# Side-chain replacements in an antibody Fv against Listeria trigger factor

The target was the FKBP-type PPIase domain of trigger factor from Listeria monocytogenes serotype 4b: GDTVILDFEGFKDGVAFEGGQAENHSLELGSGQFIPGFEEKLVGLKAGDEADIELTFPEEYHAEDLAGQPVVFKVKLHEIKTKEVP

The starting binder was an antibody Fv with these heavy and light variable domains: VH: EVQLVESGGGLVQPGRSLRLSCTASGFTFSRYGMSWVRQAPGKGLEWVAEIRSKSSSYHTEYAESVKGRFTISRDDSKSIVYLQMNSLRTEDTALYYCTRVQLLPIRGRFRLAYFMNVWGKGTTVTVSS VL: DIQMTQSPSSVSASVGDRVTITCRASQSIDIIVNWYQQKPGKAPKLLIYATDLLESGVPSRFSGSGSGTDFTLTISSLQPEDFASYFCQQTFSYPYTFGGGTKVEME

In silico complex, binder last:
Amino acid sequence: GDTVILDFEGFKDGVAFEGGQAENHSLELGSGQFIPGFEEKLVGLKAGDEADIELTFPEEYHAEDLAGQPVVFKVKLHEIKTKEVP
Amino acid sequence: EVQLVESGGGLVQPGRSLRLSCTASGFTFSRYGMSWVRQAPGKGLEWVAEIRSKSSSYHTEYAESVKGRFTISRDDSKSIVYLQMNSLRTEDTALYYCTRVQLLPIRGRFRLAYFMNVWGKGTTVTVSS
Amino acid sequence: DIQMTQSPSSVSASVGDRVTITCRASQSIDIIVNWYQQKPGKAPKLLIYATDLLESGVPSRFSGSGSGTDFTLTISSLQPEDFASYFCQQTFSYPYTFGGGTKVEME
Repeated sequence: GDTVILDFEGFKDGVAFEGGQAENHSLELGSGQFIPGFEEKLVGLKAGDEADIELTFPEEYHAEDLAGQPVVFKVKLHEIKTKEVP
Repeated sequence: EVQLVESGGGLVQPGRSLRLSCTASGFTFSRYGMSWVRQAPGKGLEWVAEIRSKSSSYHTEYAESVKGRFTISRDDSKSIVYLQMNSLRTEDTALYYCTRVQLLPIRGRFRLAYFMNVWGKGTTVTVSS
Repeated sequence: DIQMTQSPSSVSASVGDRVTITCRASQSIDIIVNWYQQKPGKAPKLLIYATDLLESGVPSRFSGSGSGTDFTLTISSLQPEDFASYFCQQTFSYPYTFGGGTKVEME
């Protein structure tokens, strides 16, 4: 439910790949919008934290150079916005 | 403050040249692809050209209507993207927007999403005799 | 080139109405469709990418659906600030093409 504001940059074999980066991106936790495992590894981080998130792209991913490949996302969490309940 | 500021528009005669500039700030310019989109007065949107980031070897693509006449380029050290427009025609008359391209690794379609999430205010090019 | 046929070209509606805009691709484009809003004298603003994912800050009354060739943008309850033009765009293959636009105006 919470929304995080984060930077991330993805690396395959130590080389940044296009489509792996964003700055100040807003992501709702639990939405399932990103590749599997990404949101789960953000749990427990606080505003200001940095982390390396290791993932493997799904084997059936349409981008052939990423399908089934292990990658590292370097993440910086800027902000956590708690969902408002009226 | 993510911003894109276009400049270089103006009134020119057919057959002449014009160079548009777009200065970017508030984000890591070298990590993003950039594009130009134009809108003729009272008309819809037309994609013109794209230049990818350094990680994609600055690959360029053009709309057929401008291919061979327009050249997109970028200077990452200055955070500027350019559109060199040669052999201008009256049908090139439009408001030219600079845009930032975002790609994301979305799950549900197993494909990179591609969209333009930052737009400048545009610069007007008028080609008339 | 992939043609994006957008309909209607205009719609007259009142605040509170449900507005539906459709976009049809000349060939299958999977789900690679974006929707933009443009107010007079302003640059386009991204609303939705990849058919149904909302850009940050976009109200939940906007939604998208579709796959293949037929795509829909829905405004569930039109608000005064929603009177604007709307454009779909495919980014499945070059050249990236836009629909012709739909002007949503006050009845």

Residues are numbered sequentially along each chain, not by an antibody scheme. All structures and changes in binding were computed, not measured.

The site combined acidic target residues (Glu9, Glu18, Glu23) with a hydrophobic group that included Phe34, Ile35, Phe57 and Tyr61. Heavy CDR-H1 and CDR-H2 met the acidic residues through hydrogen bonds and salt bridges, while the long CDR-H3 lay against the hydrophobic ones. The light chain contributed Leu53, resting on target Gln33.

Each variant was built on and compared with the reference, meaning the best design up to that point.

## Heavy p.Ser55Tyr

Heavy Ser55, in CDR-H2, only grazed target Ala16, Phe17 and Glu18. Replacing it with tyrosine gave a better predicted binder, which became the reference.

The tyrosine packed against those residues and target Gln21, and hydrogen-bonded to target Glu9. Filling space that serine could not reach apparently outweighed the loss of heavy Arg31's contact with target Gln21 and heavy Arg52's salt bridge to target Glu18.

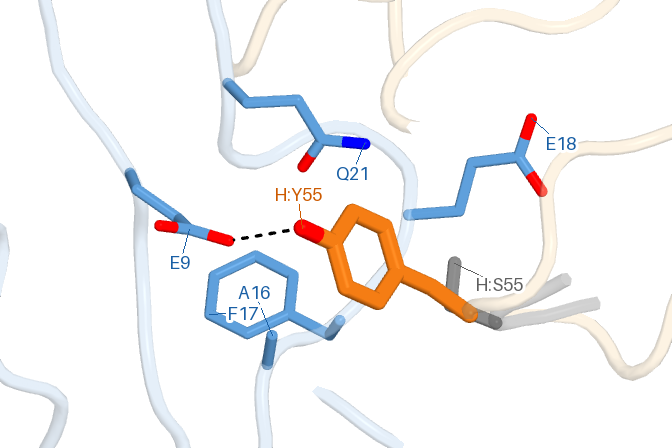
Heavy p.Ser55Tyr, with the old side chain gray, the new one orange, and target Glu9, Ala16, Phe17, Glu18 and Gln21 blue. Here and below, any dashes link polar atoms that lie close in one sampled model; a bond that most other predictions lack is treated as absent in the text.

## Heavy p.Leu104Lys + p.Gly108Ser

In CDR-H3, heavy Leu104 rested against target His25, while heavy Gly108 had no lasting target contact. With lysine and serine in their places, predicted affinity was far lower.

The complex could not be modelled reliably. A charge in hydrophobic surroundings may have been costly, as may the loss of glycine's backbone freedom, but the two effects were not separated.

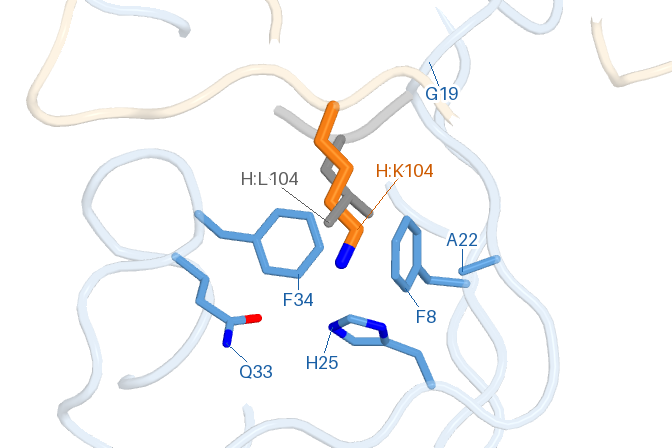
Heavy p.Leu104Lys beside target Phe8, His25 and Phe34.

## Heavy p.Ser53Asn + p.Arg111Gln

This pair replaced heavy Ser53 of CDR-H2, hydrogen-bonded to target Glu18, and heavy Arg111 of CDR-H3, lying against target His62. The calculation showed no real preference, and the reference stood.

Asparagine kept the backbone hydrogen bond to Glu18 and traded the side-chain bond for packing, while glutamine still met His62. Similar contacts probably explained the similar result, although CDR-H1 lost some contact with target Gln21 and Glu23.

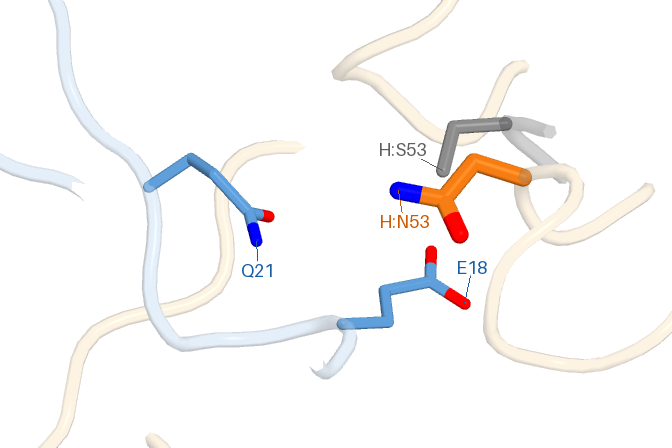
Heavy p.Ser53Asn with target Glu18 and Gln21.

## Heavy p.Ser53Tyr + p.Phe110Trp

Heavy Ser53, the partner of target Glu18, became tyrosine. Heavy Phe110 of CDR-H3, which in this reference brushed target Tyr61, His62 and Ala63, became tryptophan. The variant was strongly disfavored by the calculation.

No dependable binding arrangement emerged. Both replacements added bulk, so crowding was plausible at either position.

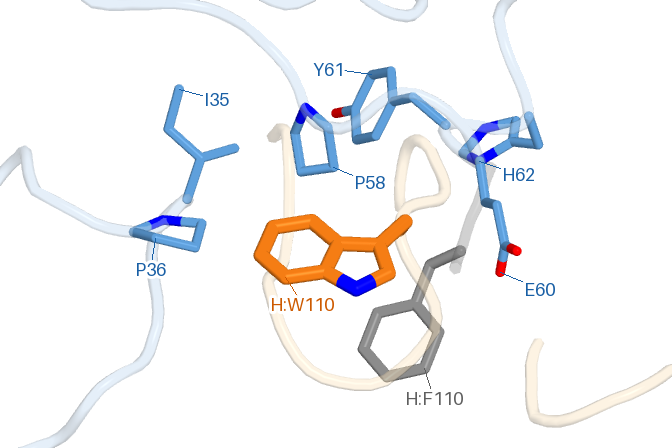
Heavy p.Phe110Trp near target Pro58, Glu60, Tyr61 and His62.

## Heavy p.Ser56Glu + p.Leu103Ala

Heavy Ser56 in CDR-H2 hydrogen-bonded to target Glu18, and heavy Leu103 in CDR-H3 covered target Gly19. Exchanging them for glutamate and alanine produced a poorer predicted binder.

The new glutamate put its negative charge close to that of Glu18, and alanine scarcely reached the target. Heavy Pro105 also lost its backbone bond to target Ile35. Repulsion, reduced packing or both probably outweighed gains elsewhere, including the restored salt bridge from heavy Arg52.

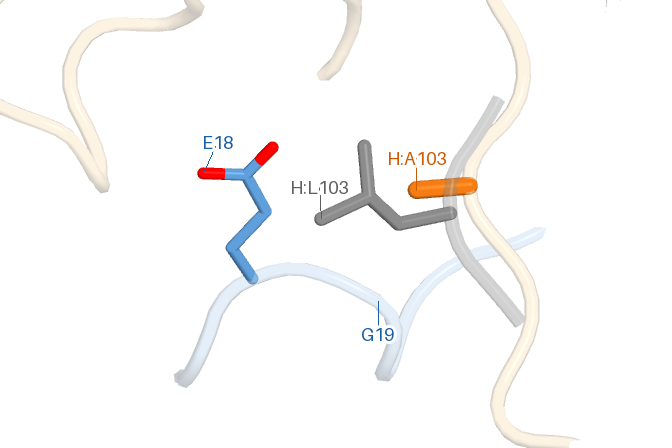
Heavy p.Leu103Ala next to target Glu18 and Gly19.

## Heavy p.Leu104Tyr

Here the leucine against target His25 was replaced alone, by tyrosine. Predicted affinity fell sharply.

The modelled complex was too uncertain to supply new contacts. Together with the lysine-containing variant, the result suggested a space suited to a moderately sized nonpolar side chain, with little tolerance for a longer one ending in a polar group.

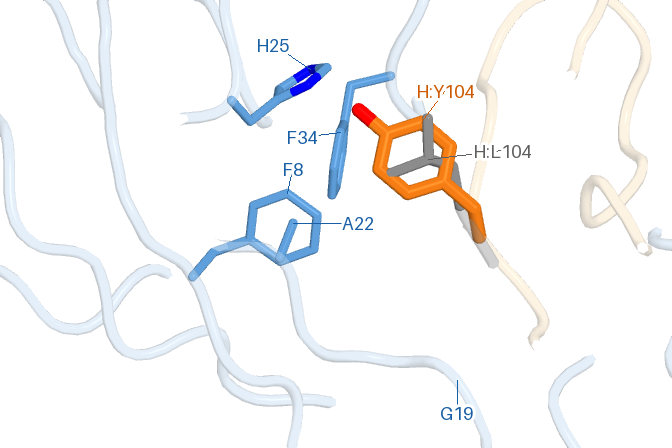
Heavy p.Leu104Tyr among target Phe8, Ala22, His25 and Phe34.

## Heavy p.Thr28Tyr + p.Gln102Ser

Heavy Thr28 of CDR-H1 hydrogen-bonded to target Glu23, and heavy Gln102 of CDR-H3 to the backbone of target Gln21. The calculation disfavored their replacement by tyrosine and serine.

Tyrosine leaned on Glu23 without bonding to it, and the shorter serine made no steady contact. Heavy Ser53 and Pro105 also lost hydrogen bonds to the target. New polar contacts from heavy Arg52 and light Tyr49 apparently did not compensate.

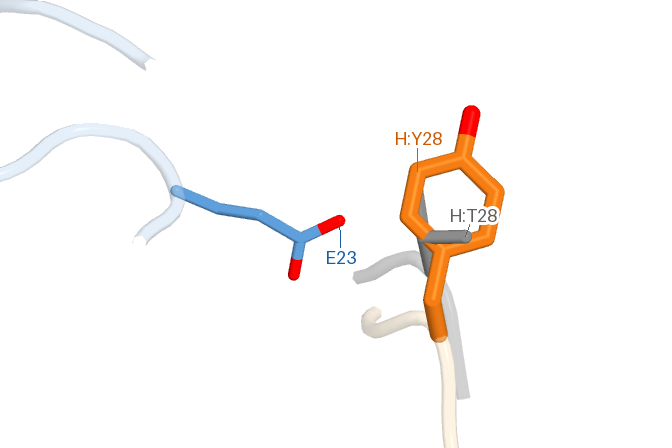
Heavy p.Thr28Tyr alongside target Glu23.

## Heavy p.Pro105Leu

Heavy Pro105, in CDR-H3, nestled against target Phe8 and Phe57, and its backbone bonded to that of target Ile35. Leucine at this position made a poorer predicted binder.

The Fv could not be placed with confidence. Since leucine is also hydrophobic, the proline's value probably lay in its compact ring or its restraint of the loop backbone.

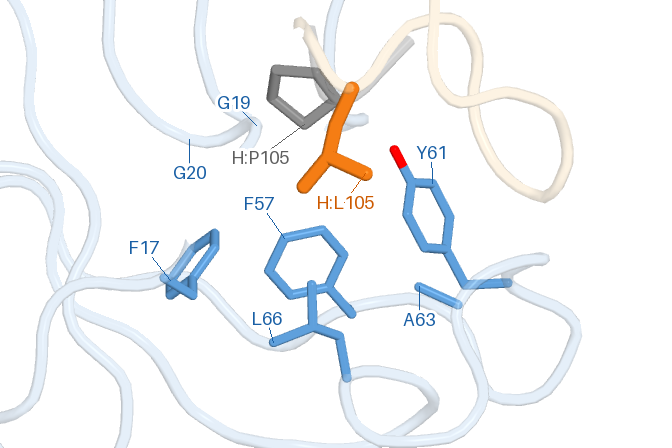
Heavy p.Pro105Leu with target Phe17, Phe57, Tyr61 and Leu66.

## Heavy p.Gly33Ala

Heavy Gly33 of CDR-H1, in glancing contact with target Glu18, became alanine. Predicted affinity was essentially unchanged, and glycine was kept.

Alanine likewise only skimmed Glu18, so its methyl group seemed to add little. Elsewhere, heavy Arg31 regained packing on target Gln21, while heavy Pro105 lost its bond to target Ile35.

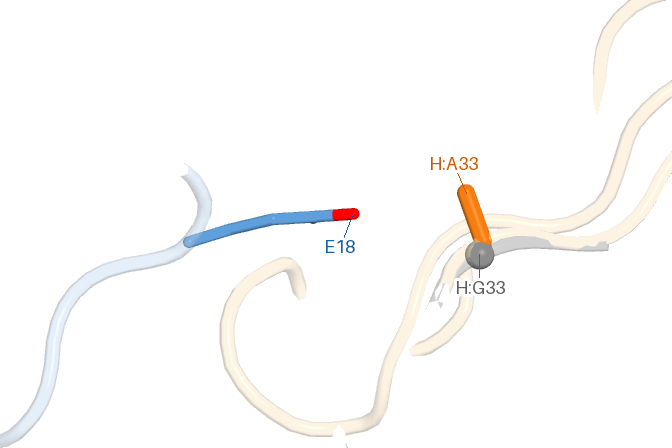
Heavy p.Gly33Ala near target Glu18.

## Heavy p.Phe27Ser

Serine replaced heavy Phe27, a CDR-H1 residue that hardly reached target Glu23. The variant was a comparable predicted binder and was not carried forward.

Serine stayed just as marginal, and heavy Tyr32 stopped packing against Glu23. The phenylalanine ring appeared to contribute little to this interface.

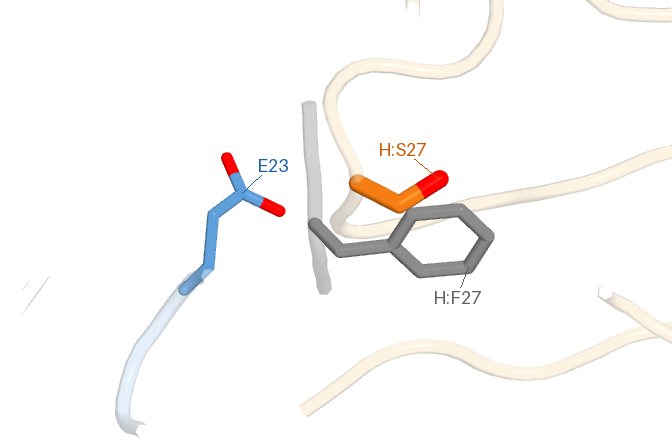
Heavy p.Phe27Ser beside target Glu23.

## Light p.Asp30Ser

Light Asp30, in CDR-L1, had no persistent contact with the target. Its replacement by serine was neither favored nor disfavored by the calculation, so the reference remained.

Serine did not engage the target either, which probably explained why removing the charge mattered so little.

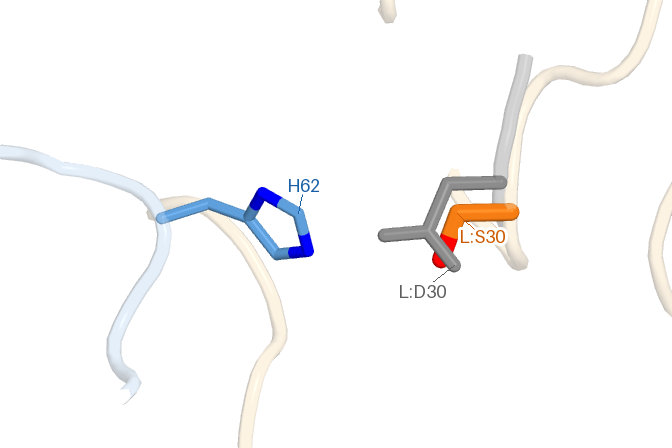
Light p.Asp30Ser shown with target His62.

## Heavy p.Tyr55Arg

Heavy Tyr55 hydrogen-bonded to target Glu9 and lay across target Ala16, Phe17, Glu18 and Gln21. With arginine there, predicted affinity was lower, and tyrosine stayed.

No trustworthy pose was obtained. A positive charge might seem ideal between two glutamates, but tyrosine's advantage over both serine and arginine suggested that this patch preferred a broad ring with a hydroxyl.

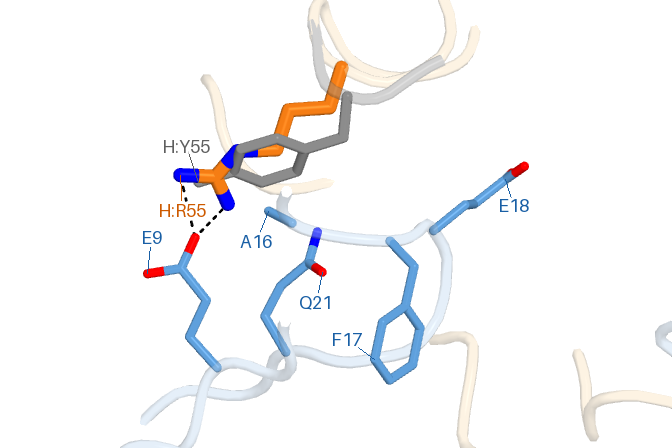
Heavy p.Tyr55Arg among target Glu9, Phe17, Glu18 and Gln21.

## Heavy p.Arg107Glu + light p.Ile29Asp

Heavy Arg107 of CDR-H3 shared a backbone hydrogen bond with target Gln33 and touched target Phe34. Light Ile29 of CDR-L1 had no stable target contact. Making both acidic gave a far better predicted binder, which became the reference.

Heavy Glu107 kept the backbone bond and packed against target Pro36, light Asp29 remained unengaged, and heavy Arg31 regained contact with target Gln21. These modest shifts did not explain so large a gain, and neither replacement could be credited alone.

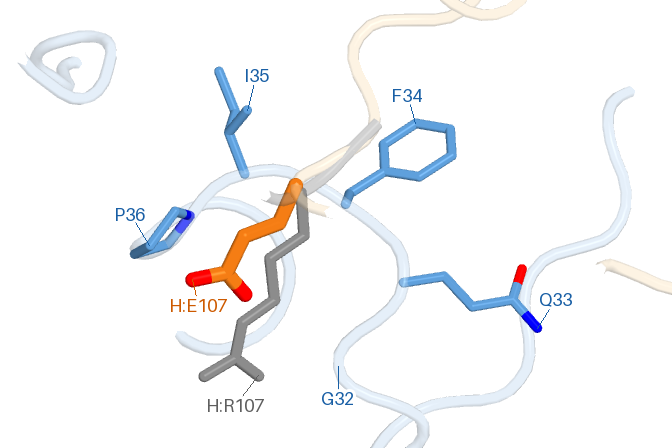
Heavy p.Arg107Glu along the target loop from Gly32 to Pro36.

## Heavy p.Pro105Val

In the new reference, heavy Pro105 sat among target Phe8, Phe34, Phe57 and Phe73, still bonded to the backbone of target Ile35. Valine in its place was heavily disfavored by the calculation.

Of those rings, valine packed only against Phe57, and its backbone bonded to target Gly19 instead. Heavy Leu103 and Leu112 lost their packing on Gly19, and heavy Leu104 shifted from target His25 to Phe8. The loop seemed to have settled differently, consistent with proline holding its shape.

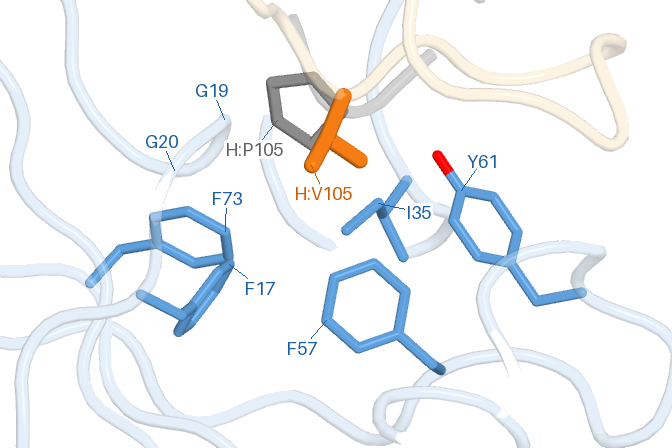
Heavy p.Pro105Val with target Gly19, Ile35, Phe57 and Phe73.

## Heavy p.Arg31Tyr + p.Glu107Asn

Heavy Arg31 of CDR-H1 formed salt bridges with target Glu9 and Glu23 and touched Gln21, while heavy Glu107 engaged target Gln33 and Pro36. With tyrosine and asparagine substituted, predicted affinity stayed about level, and the reference was retained.

Tyrosine packed against the arginine's former partners, perhaps offsetting the lost salt bridges. Asparagine preserved the backbone bond to Gln33 and contacted target Ile35 and Pro36. A negative charge at heavy position 107 therefore seemed dispensable, at least in this pairing.

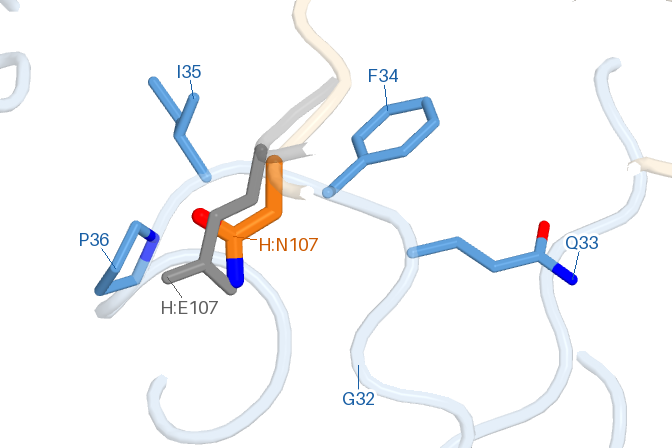
Heavy p.Glu107Asn beside target Gln33, Ile35 and Pro36.

## Heavy p.Pro105Leu + p.Arg111Leu

Leucines replaced heavy Pro105, within the target's phenylalanine cluster, and heavy Arg111, which made a backbone hydrogen bond to target Tyr61 and rested on His62. The result was a much poorer predicted binder.

Its position on the target was uncertain. Loss of the proline was a likely contributor, given the earlier single replacements, though the change at position 111 may have added to the cost.

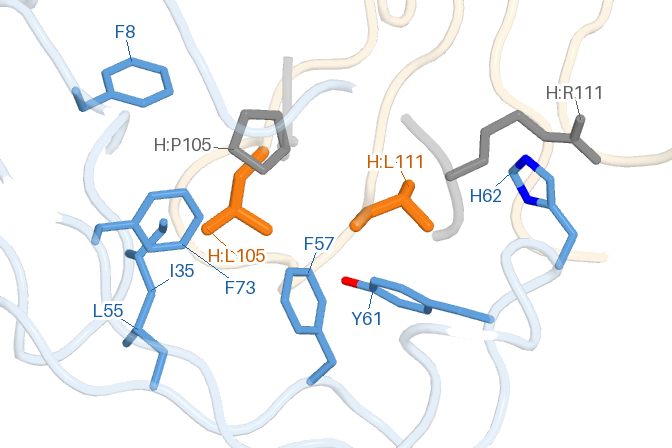
Heavy p.Pro105Leu + p.Arg111Leu with target Phe8, Phe57, Tyr61, His62 and Phe73.

## The final design and what the target wants

The best design carried heavy p.Ser55Tyr + heavy p.Arg107Glu + light p.Ile29Asp. It was a far better predicted binder than the start, with a confidently modelled interface.

Its sequences were: VH: EVQLVESGGGLVQPGRSLRLSCTASGFTFSRYGMSWVRQAPGKGLEWVAEIRSKYSSYHTEYAESVKGRFTISRDDSKSIVYLQMNSLRTEDTALYYCTRVQLLPIEGRFRLAYFMNVWGKGTTVTVSS VL: DIQMTQSPSSVSASVGDRVTITCRASQSDDIIVNWYQQKPGKAPKLLIYATDLLESGVPSRFSGSGSGTDFTLTISSLQPEDFASYFCQQTFSYPYTFGGGTKVEME

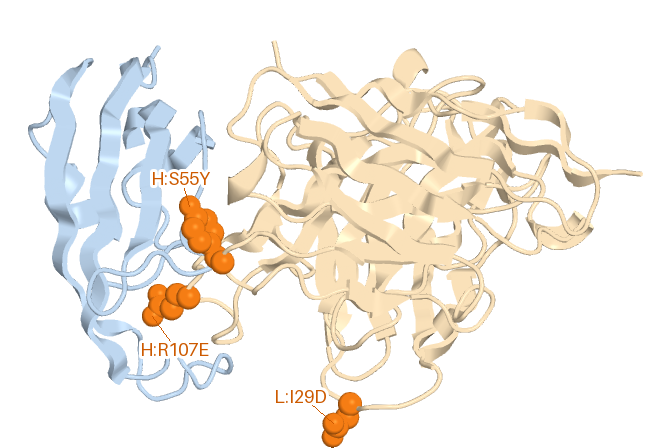
The whole final complex, with the target pale blue, the binder pale orange and side chains that differ from the start as orange spheres.

On the target's hydrophobic surface, the predictions favored a CDR-H3 with heavy Pro105 among the phenylalanines and heavy Leu104 against target His25. Every variant that altered either was disfavored. Heavy Leu103 over target Gly19 also seemed worth keeping, although it was tested only in a pair.

On the acidic surface, the predictions favored tyrosine at heavy position 55. Paired replacements also pointed to neutral hydrogen-bonding side chains: small ones at heavy positions 53 and 56 for target Glu18, heavy Thr28 for target Glu23, and heavy Gln102 for the backbone of target Gln21.

Heavy Glu107 and light Asp29 were favored together, though asparagine at 107 served comparably alongside heavy Tyr31. Every residue tried at 107 kept the backbone bond to target Gln33. The replacements at heavy positions 27 and 33 and light position 30 made little difference.

The predictions argued against replacing heavy Pro105, putting tyrosine at heavy position 104 or putting arginine at heavy position 55. With less certainty, they also discouraged a charge at heavy position 104, an acidic side chain beside target Glu18, and enlarging heavy positions 53 and 110 together.